# Fitting a helical minibinder to a transposase dimerisation domain

A tryptophan projecting from one of the target's helices was the landmark of this site, and in the starting model the binder's first and third helices gathered around it. The target was a Tn5 transposase dimerisation domain-containing protein from Planctomycetota, possibly represented by a single domain, and the binder was an 82-residue miniprotein.

Target sequence: MFCIIAWRVFWLTMVNRTSPNTSAEAVFTETEIAILNHLSGESEQPAAKNVAHYLLVVAQLGGYLNRKNDGPPGNTVLWRGLARLTDIHLGFNLARDVGN

Starting binder: NNNEAEAAAEEAANAELIRKFRRLMEKVMRAVERGDREEAMRAIEEMEEAVRKSKASKELREALFEFAEGFYDHIMEVFESN

In silico complex, binder last:
């Protein structure tokens, strides 16, 4: 279980470095994208629907401050953000299964 | 023009390889959860083959091949430690 999130961070970081403009749906599910749109306060149709955009949203979920002089997000904040996204996704699924 | 068409084709190939890696990572994770070492190893071999066949950019192909090799080593350790 621990290794799954770490390897997803590693993979996402490499994709972002080499192909940042790739459509986000190549790396995130539709549900994950919807969650990230909601948490960032954006509509479901943001100006950029690519890996770079959503990886930044994940980092912010993990505590990345995105200040003007900050470098790109590190693996720790990405790991934290992905873990939180996974928990939120699970809660979404549980609410649908249990709810009305 | 030709340069724009070549860039678009490469972007499409990049996305295709990335999607395939996502699906194969999920397959590996499921195989590990089931304790099925052969299925996990076969899925990682598919990652490497996907890189070899892909028209994705050189940078992406190199990065994903290295990823697959490290992932293989790690998954081997998971099965051997338990």
């Amino acid at each position: 279980m621990f290794c799954i999130i770490a390897w997803r961070v590693f993979w996402l970081t490499m994709v972002n470095r080499t192909s940042p403009n790739t459509s986000a749906e190549a790396v995130f599910t539709e549900t994950e994208i919807a969650i990230l749109n909601h948490l960032s306060g954006e509509s479901e149709q943001p100006a950029a629907k690519n890996v770079a955009h959503y990886l930044l949203v994940v980092a912010q979920l993990g505590g990345y401050l995105n200040r003007k002089n900050d470098g790109p997000p590190g693996n720790t904040v990405l790991w934290r953000g992905l873990a939180r996204l996974t928990d939120i996704h699970l809660g979404f699924n549980l609410a649908r299964d249990v709810g009305n | 023009n030709n340069n724009e068409a070549e860039a678009a084709a490469e972007e499409a190939a990049n996305a295709e390889l990335i999607r395939k890696f996502r699906r194969l990572m999920e397959k590996v994770m499921r195989a590990v959860e089931r304790g099925d070492r052969e299925e996990a190893m076969r899925a990682i071999e598919e990652m490497e083959e996907a890189v070899r066949k892909s028209k994705a950019s050189k940078e992406l192909r190199e990065a994903l091949f290295e990823f697959a090799e490290g992932f293989y080593d790690h998954i081997m350790e998971v099965f051997e430690s338990n």

Every verdict on binding was computed from predicted structures, and nothing was measured. A script chose the swaps, and each candidate was built from and compared with the reference, the best design up to that point. All swapped residues belonged to the binder.

## 1. Position 67

Phe67 to Tyr ranked worse. From the third helix, the phenylalanine had packed against the target's Trp7, Phe10, Trp11 and Met14. Tyrosine kept the aromatic neighbours and hydrogen-bonded to the Trp7 backbone, but lost Met14. Elsewhere the binder's Leu64 gained Met14, and its Leu60 left the target's Thr18. The new bond may not have repaid the cost of burying a hydroxyl in a nonpolar patch.

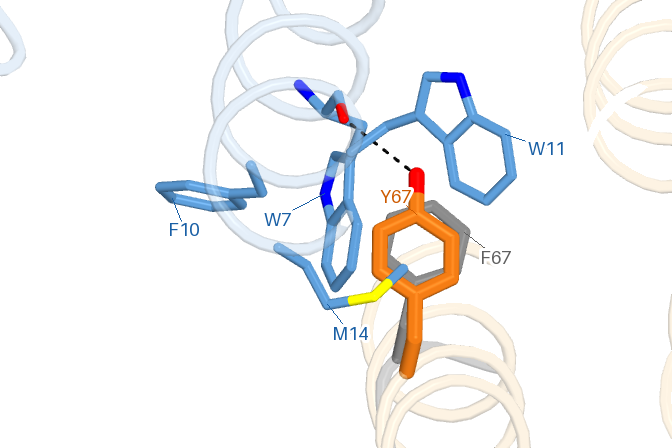
Phe67 to Tyr beside the target's Trp7, Phe10, Trp11 and Met14, with the old side chain gray, the new one orange and target residues blue. These views use one predicted model apiece and draw its polar contacts as dashes; some don't hold up in repeat predictions, and the text doesn't count them.

## 2. Positions 64 and 78

Leu64 to Asn with Val78 to Phe was predicted to boost binding, and the candidate became the reference. Leu64 had only grazed the target's Trp11 and Met14, whereas asparagine hydrogen-bonded to Trp11, whose ring NH suits an amide partner. Neither residue at 78 made steady target contact, and the binder's Leu60 lost its packing on Thr18. The hydrogen bond was a plausible source of the gain, but the swaps were never separated.

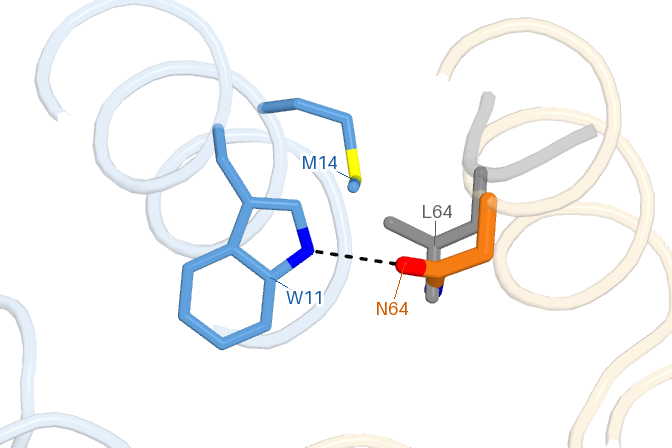
Leu64 to Asn near the target's Trp11 and Met14.

## 3. Positions 33 and 71

Glu33 to Tyr and Phe71 to Met together left the ranking about level, so neither was kept. Position 33 had no steady target contact in either form. At 71, methionine packed on the target's Trp7 as phenylalanine had, suggesting that a flexible nonpolar chain could replace the ring.

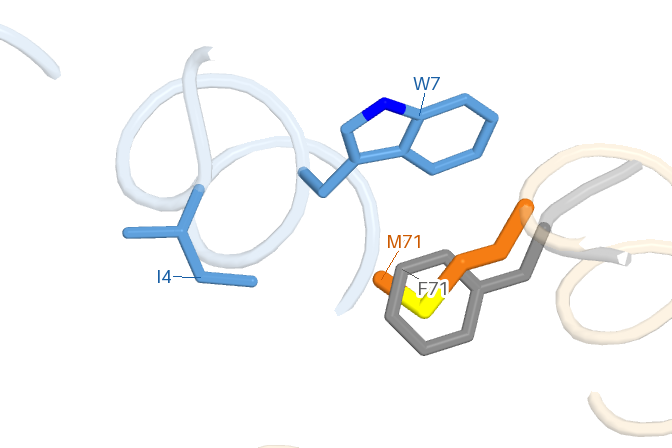
Phe71 to Met near the target's Ile4 and Trp7.

## 4. Position 4

Glu4 to Pro made no appreciable difference and was set aside. Neither residue engaged the target. Proline disrupts helices but is often tolerated in their first turn, which probably applied here.

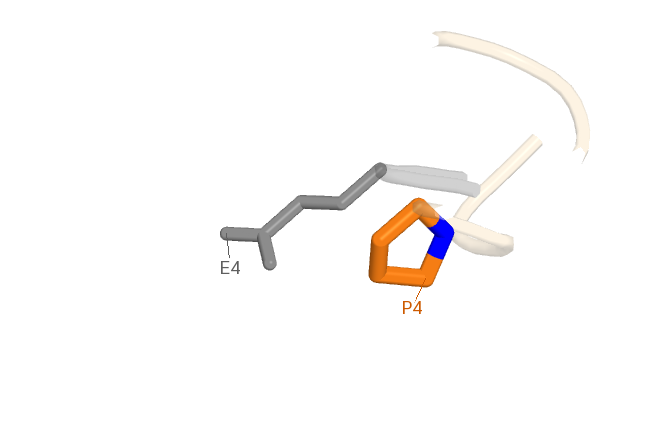
Glu4 to Pro, with no target residue close enough to be drawn.

## 5. Position 18

Ile18 to Gly ranked far worse. On the first helix, isoleucine had nestled among the target's Trp11, Val15, Thr22 and Ala26, and without it the binder could not be placed reliably. Glycine presumably left this largely nonpolar hollow empty, and may also have loosened the helix.

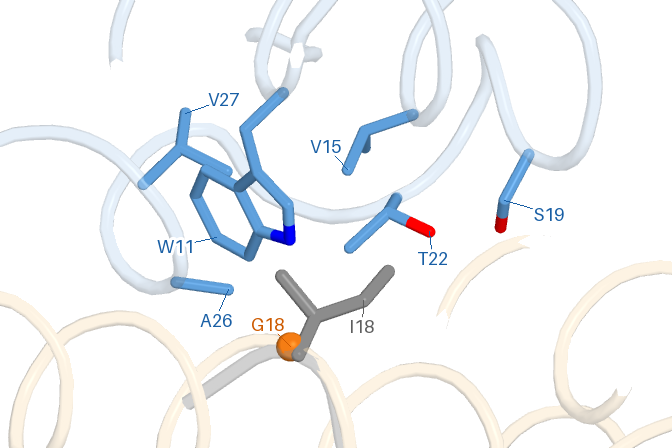
Ile18 to Gly, laid onto the earlier design's pose, among the target's Trp11, Val15, Thr22, Ala26 and Val27.

## 6. Position 59

With Glu59 to Gln, predicted binding was essentially unchanged, and the reference stood. Both third-helix side chains rested on the target's Thr18, so the contact seemed to depend on their similar shape and not on charge.

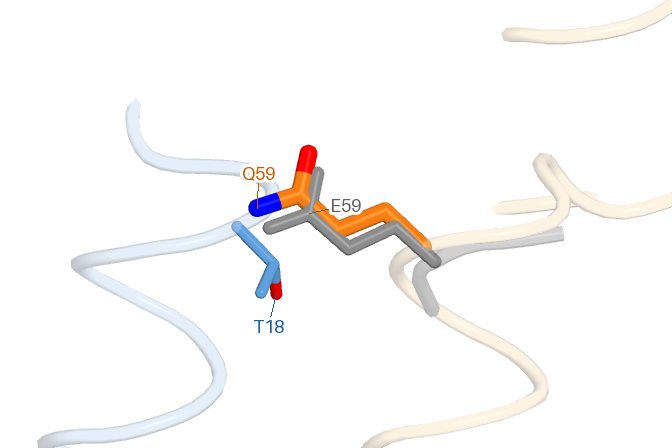
Glu59 to Gln beside the target's Thr18.

## 7. Position 25

Met25 to Arg was predicted to diminish binding sharply. Methionine had lain against the target's Trp11 from the first helix, and the arginine variant had no dependable docked arrangement. Arginine can stack on tryptophan, but a charge was probably costly in this nonpolar setting, especially near the target's Arg8.

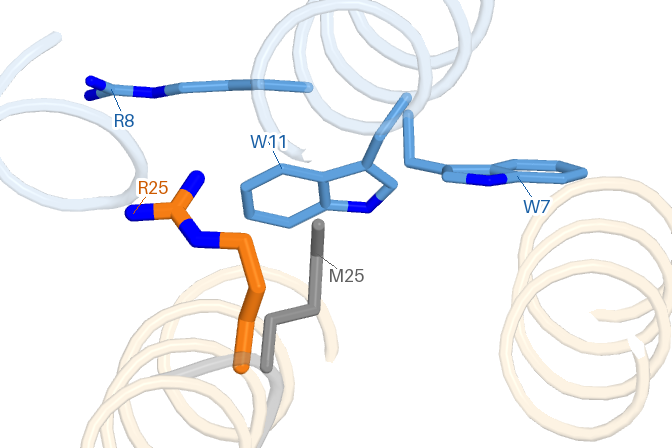
Met25 to Arg near the target's Trp7, Arg8 and Trp11.

## 8. Position 67

Phe67 to Tyr, now made in the presence of Asn64 and Phe78, again ranked worse. Tyrosine preserved the packing on the target's Trp7 and Trp11 and added the bond to the Trp7 backbone, while the binder's Asn64 gained contact with Met14. The contacts alone did not explain the decline, though its recurrence supported a penalty for the hydroxyl.

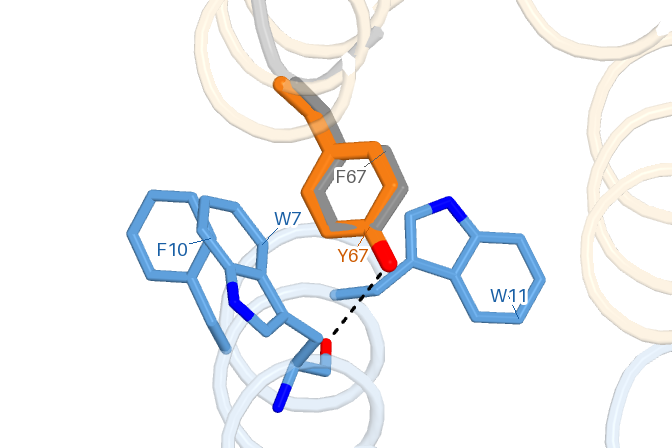
Phe67 to Tyr beside the target's Trp7, Phe10 and Trp11.

## 9. Positions 19 and 71

Arg19 to Asp combined with Phe71 to Ile ranked far below the reference. Arg19, on the first helix, had formed a salt bridge with the target's Glu25 and packed on Ala26, while Phe71 had touched Trp7. The candidate's placement became uncertain. Aspartate would be expected to repel Glu25, but the branched isoleucine could have contributed too.

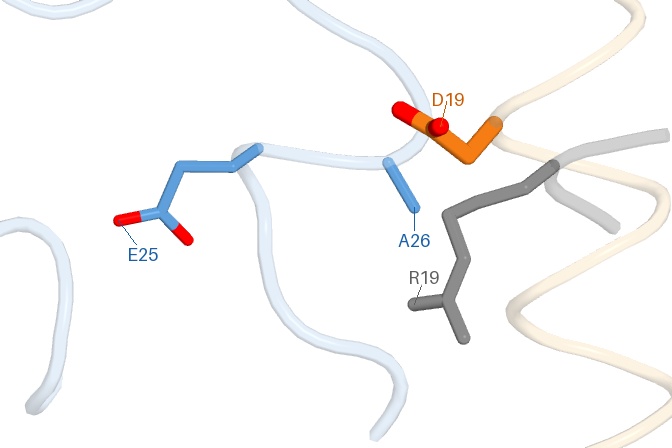
Arg19 to Asp near the target's Glu25 and Ala26.

## 10. Position 19

Arg19 to Glu, made alone, was predicted to diminish binding. Glutamate still packed on the target's Ala26, but the salt bridge to Glu25 was gone. This pointed to the value of a positive charge facing that acidic residue.

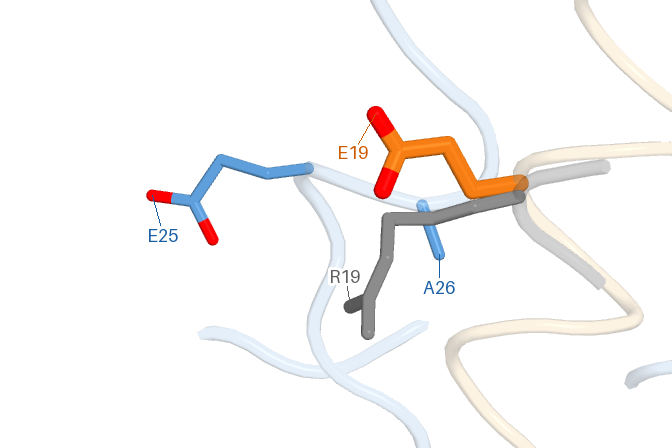
Arg19 to Glu near the target's Glu25 and Ala26.

## 11. Positions 19 and 26

The candidate carrying Arg19 to Gln and Glu26 to Arg ranked worse. Glutamine likewise kept the target's Ala26 and forfeited the salt bridge, while position 26 merely brushed the target's Thr29 before and after. Losing the attraction, even without adding repulsion, may therefore have been enough, although the second swap could not be excluded.

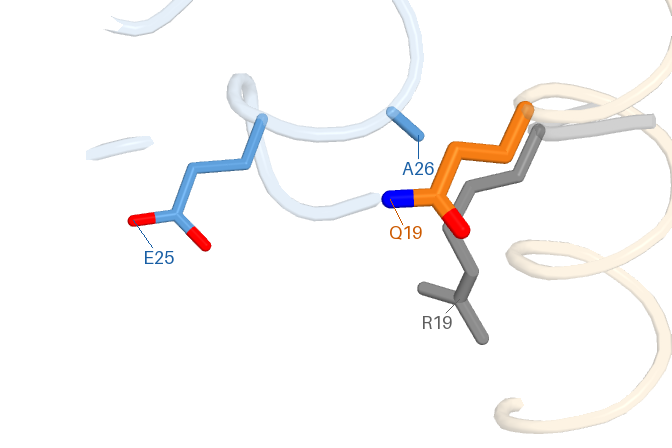
Arg19 to Gln near the target's Glu25 and Ala26.

## 12. Positions 11 and 14

Glu11 to Arg with Asn14 to Val was predicted to diminish binding greatly. Of these first-helix residues, Glu11 had made no steady contact and Asn14 had only skimmed the target's Ser19, though it hydrogen-bonded there in the starting design. The variant yielded no trustworthy complex, a collapse that such slight contacts did not account for.

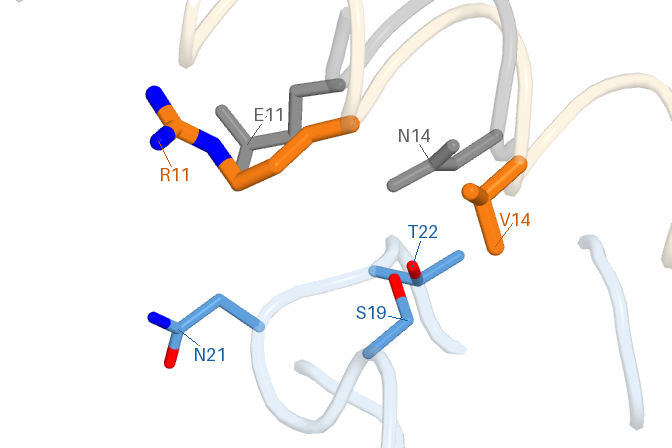
Asn14 to Val and Glu11 to Arg, laid onto the earlier design's pose, near the target's Ser19, Asn21 and Thr22.

## 13. Positions 25 and 67

Met25 to Val and Phe67 to Trp together ranked far worse. Valine no longer reached the target's Trp11, while the new tryptophan kept Trp7 and Trp11 and added Phe10. The binder's Arg19 lost its salt bridge, and its Arg22 came off Trp11. A shorter side chain on one helix and a bulkier one on the other may have unseated the first helix, but their shares were unresolved.

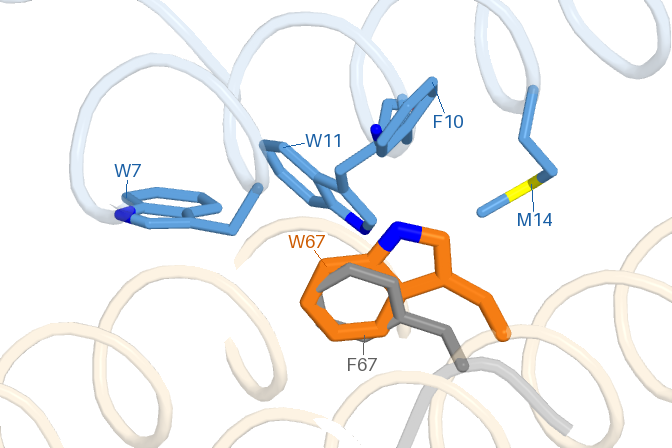
Phe67 to Trp among the target's Trp7, Phe10, Trp11 and Met14.

## 14. Position 60

A large drop in predicted binding followed Leu60 to Phe. Leucine had lightly touched the target's Met14 and Thr18 from the third helix, and phenylalanine packed on Val15 and Thr18. However, the binder's Arg22 lost Trp11 and its Glu59 lost Thr18. The ring apparently acted as a wedge, gaining contact at its neighbours' expense.

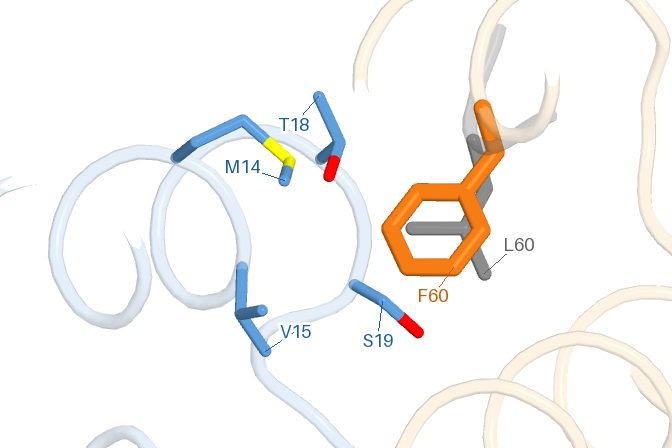
Leu60 to Phe near the target's Met14, Val15, Thr18 and Ser19.

## 15. Position 18

Ile18 to Leu ranked better and was carried forward as the new reference. Leucine retained the target's Trp11, Val15 and Thr22 and exchanged Ala26 for Val27. It has the same volume as isoleucine but branches farther from the backbone, which probably fitted the hollow more closely. Its greater preference for helices may also have helped.

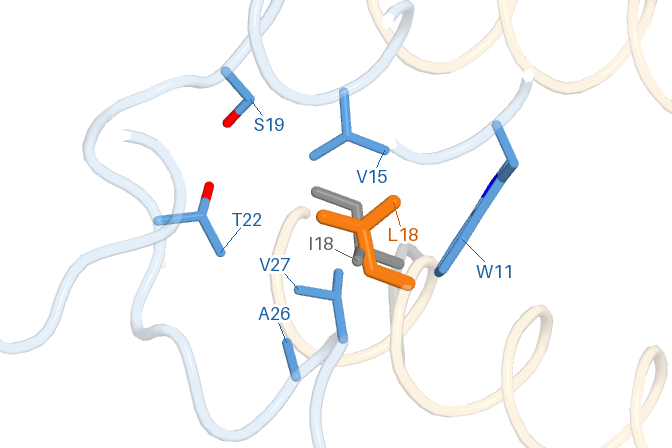
Ile18 to Leu among the target's Trp11, Val15, Thr22, Ala26 and Val27.

## 16. Positions 22 and 60

Pairing Arg22 to Glu with Leu60 to Lys ranked much worse. From the first helix, Arg22 had packed on the target's Trp11, Val27 and Phe28 and hydrogen-bonded to the backbone of Glu25 and Ala26. Leu60 had sat loosely by Met14, Thr18 and Ser19. No convincing binding mode remained. Glutamate cannot donate hydrogen bonds to backbone carbonyls, making it the likelier cause, though lysine was not tested alone.

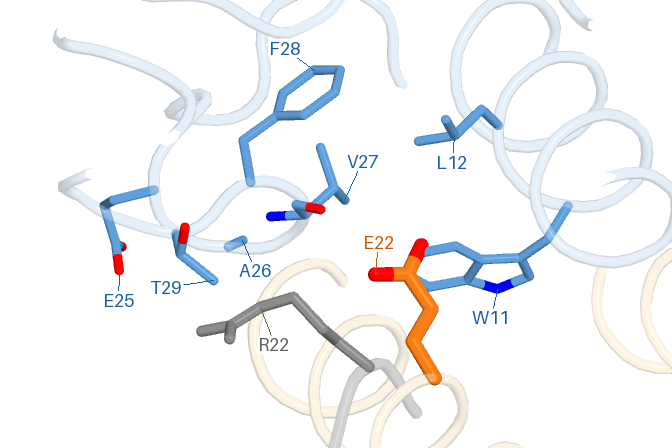
Arg22 to Glu, laid onto the earlier design's pose, near the target's Trp11, Glu25, Ala26, Val27 and Phe28.

## 17. Positions 15 and 71

Ala15 to Val with Phe71 to Met ranked about the same and was not adopted. Valine turned a glancing contact with the target's Ala26 into packing, and the binder's Leu18 also gained Ala26. Methionine kept Trp7 but gave up Phe2 and Ile4, which Phe71 had reached in this reference. The binder also lost the Arg19 salt bridge, the Arg22 bond to Ala26 and the Met25 contact with the target's Arg8. The added packing may have offset these losses, but the contacts did not settle this.

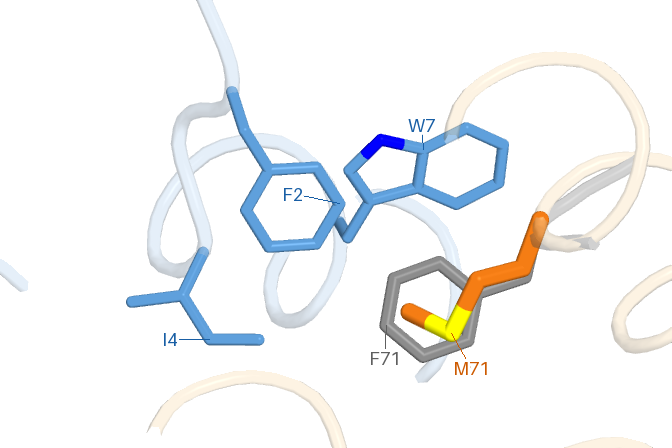
Phe71 to Met near the target's Phe2, Ile4 and Trp7.

## What the target wants

The best design carried Ile18 to Leu, Leu64 to Asn and Val78 to Phe. It ranked far better than the start, with a confidently predicted interface.

Final binder: NNNEAEAAAEEAANAELLRKFRRLMEKVMRAVERGDREEAMRAIEEMEEAVRKSKASKELREANFEFAEGFYDHIMEFFESN

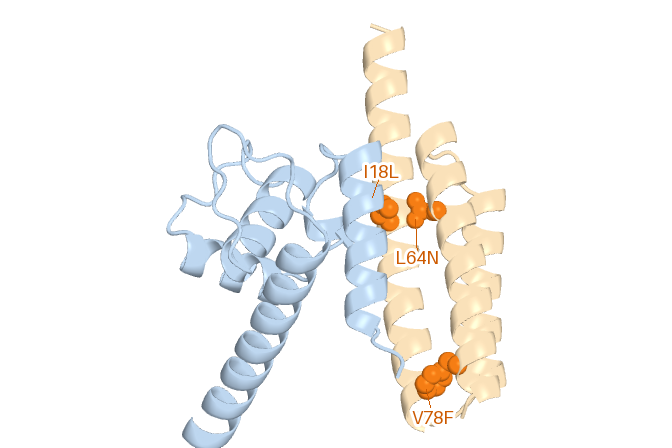
The final complex, with the target pale blue, the binder pale orange and side chains that differ from the start shown as orange spheres.

The predictions favored a closely fitted enclosure of the target's Trp11. On the binder, this meant leucine at 18, a long nonpolar side chain at 25 and phenylalanine at 67, with Phe21 alongside. Asn64 added a hydrogen bond, although its benefit was never separated from that of Phe78, which packed on the target's Phe2 in the final model. Arginine was preferred at 19, facing the target's Glu25, and Arg22 linked Trp11 to the backbone of Glu25 and Ala26. Position 59 accepted glutamine, and methionine at 71 was tolerated in paired swaps.

The predictions argued against emptying position 18, putting arginine at 25, making 19 acidic, adding a hydroxyl at 67 or placing a ring at 60. Extra contacts were no guarantee of better predicted binding, and bulk that displaced neighbouring contacts appeared especially costly.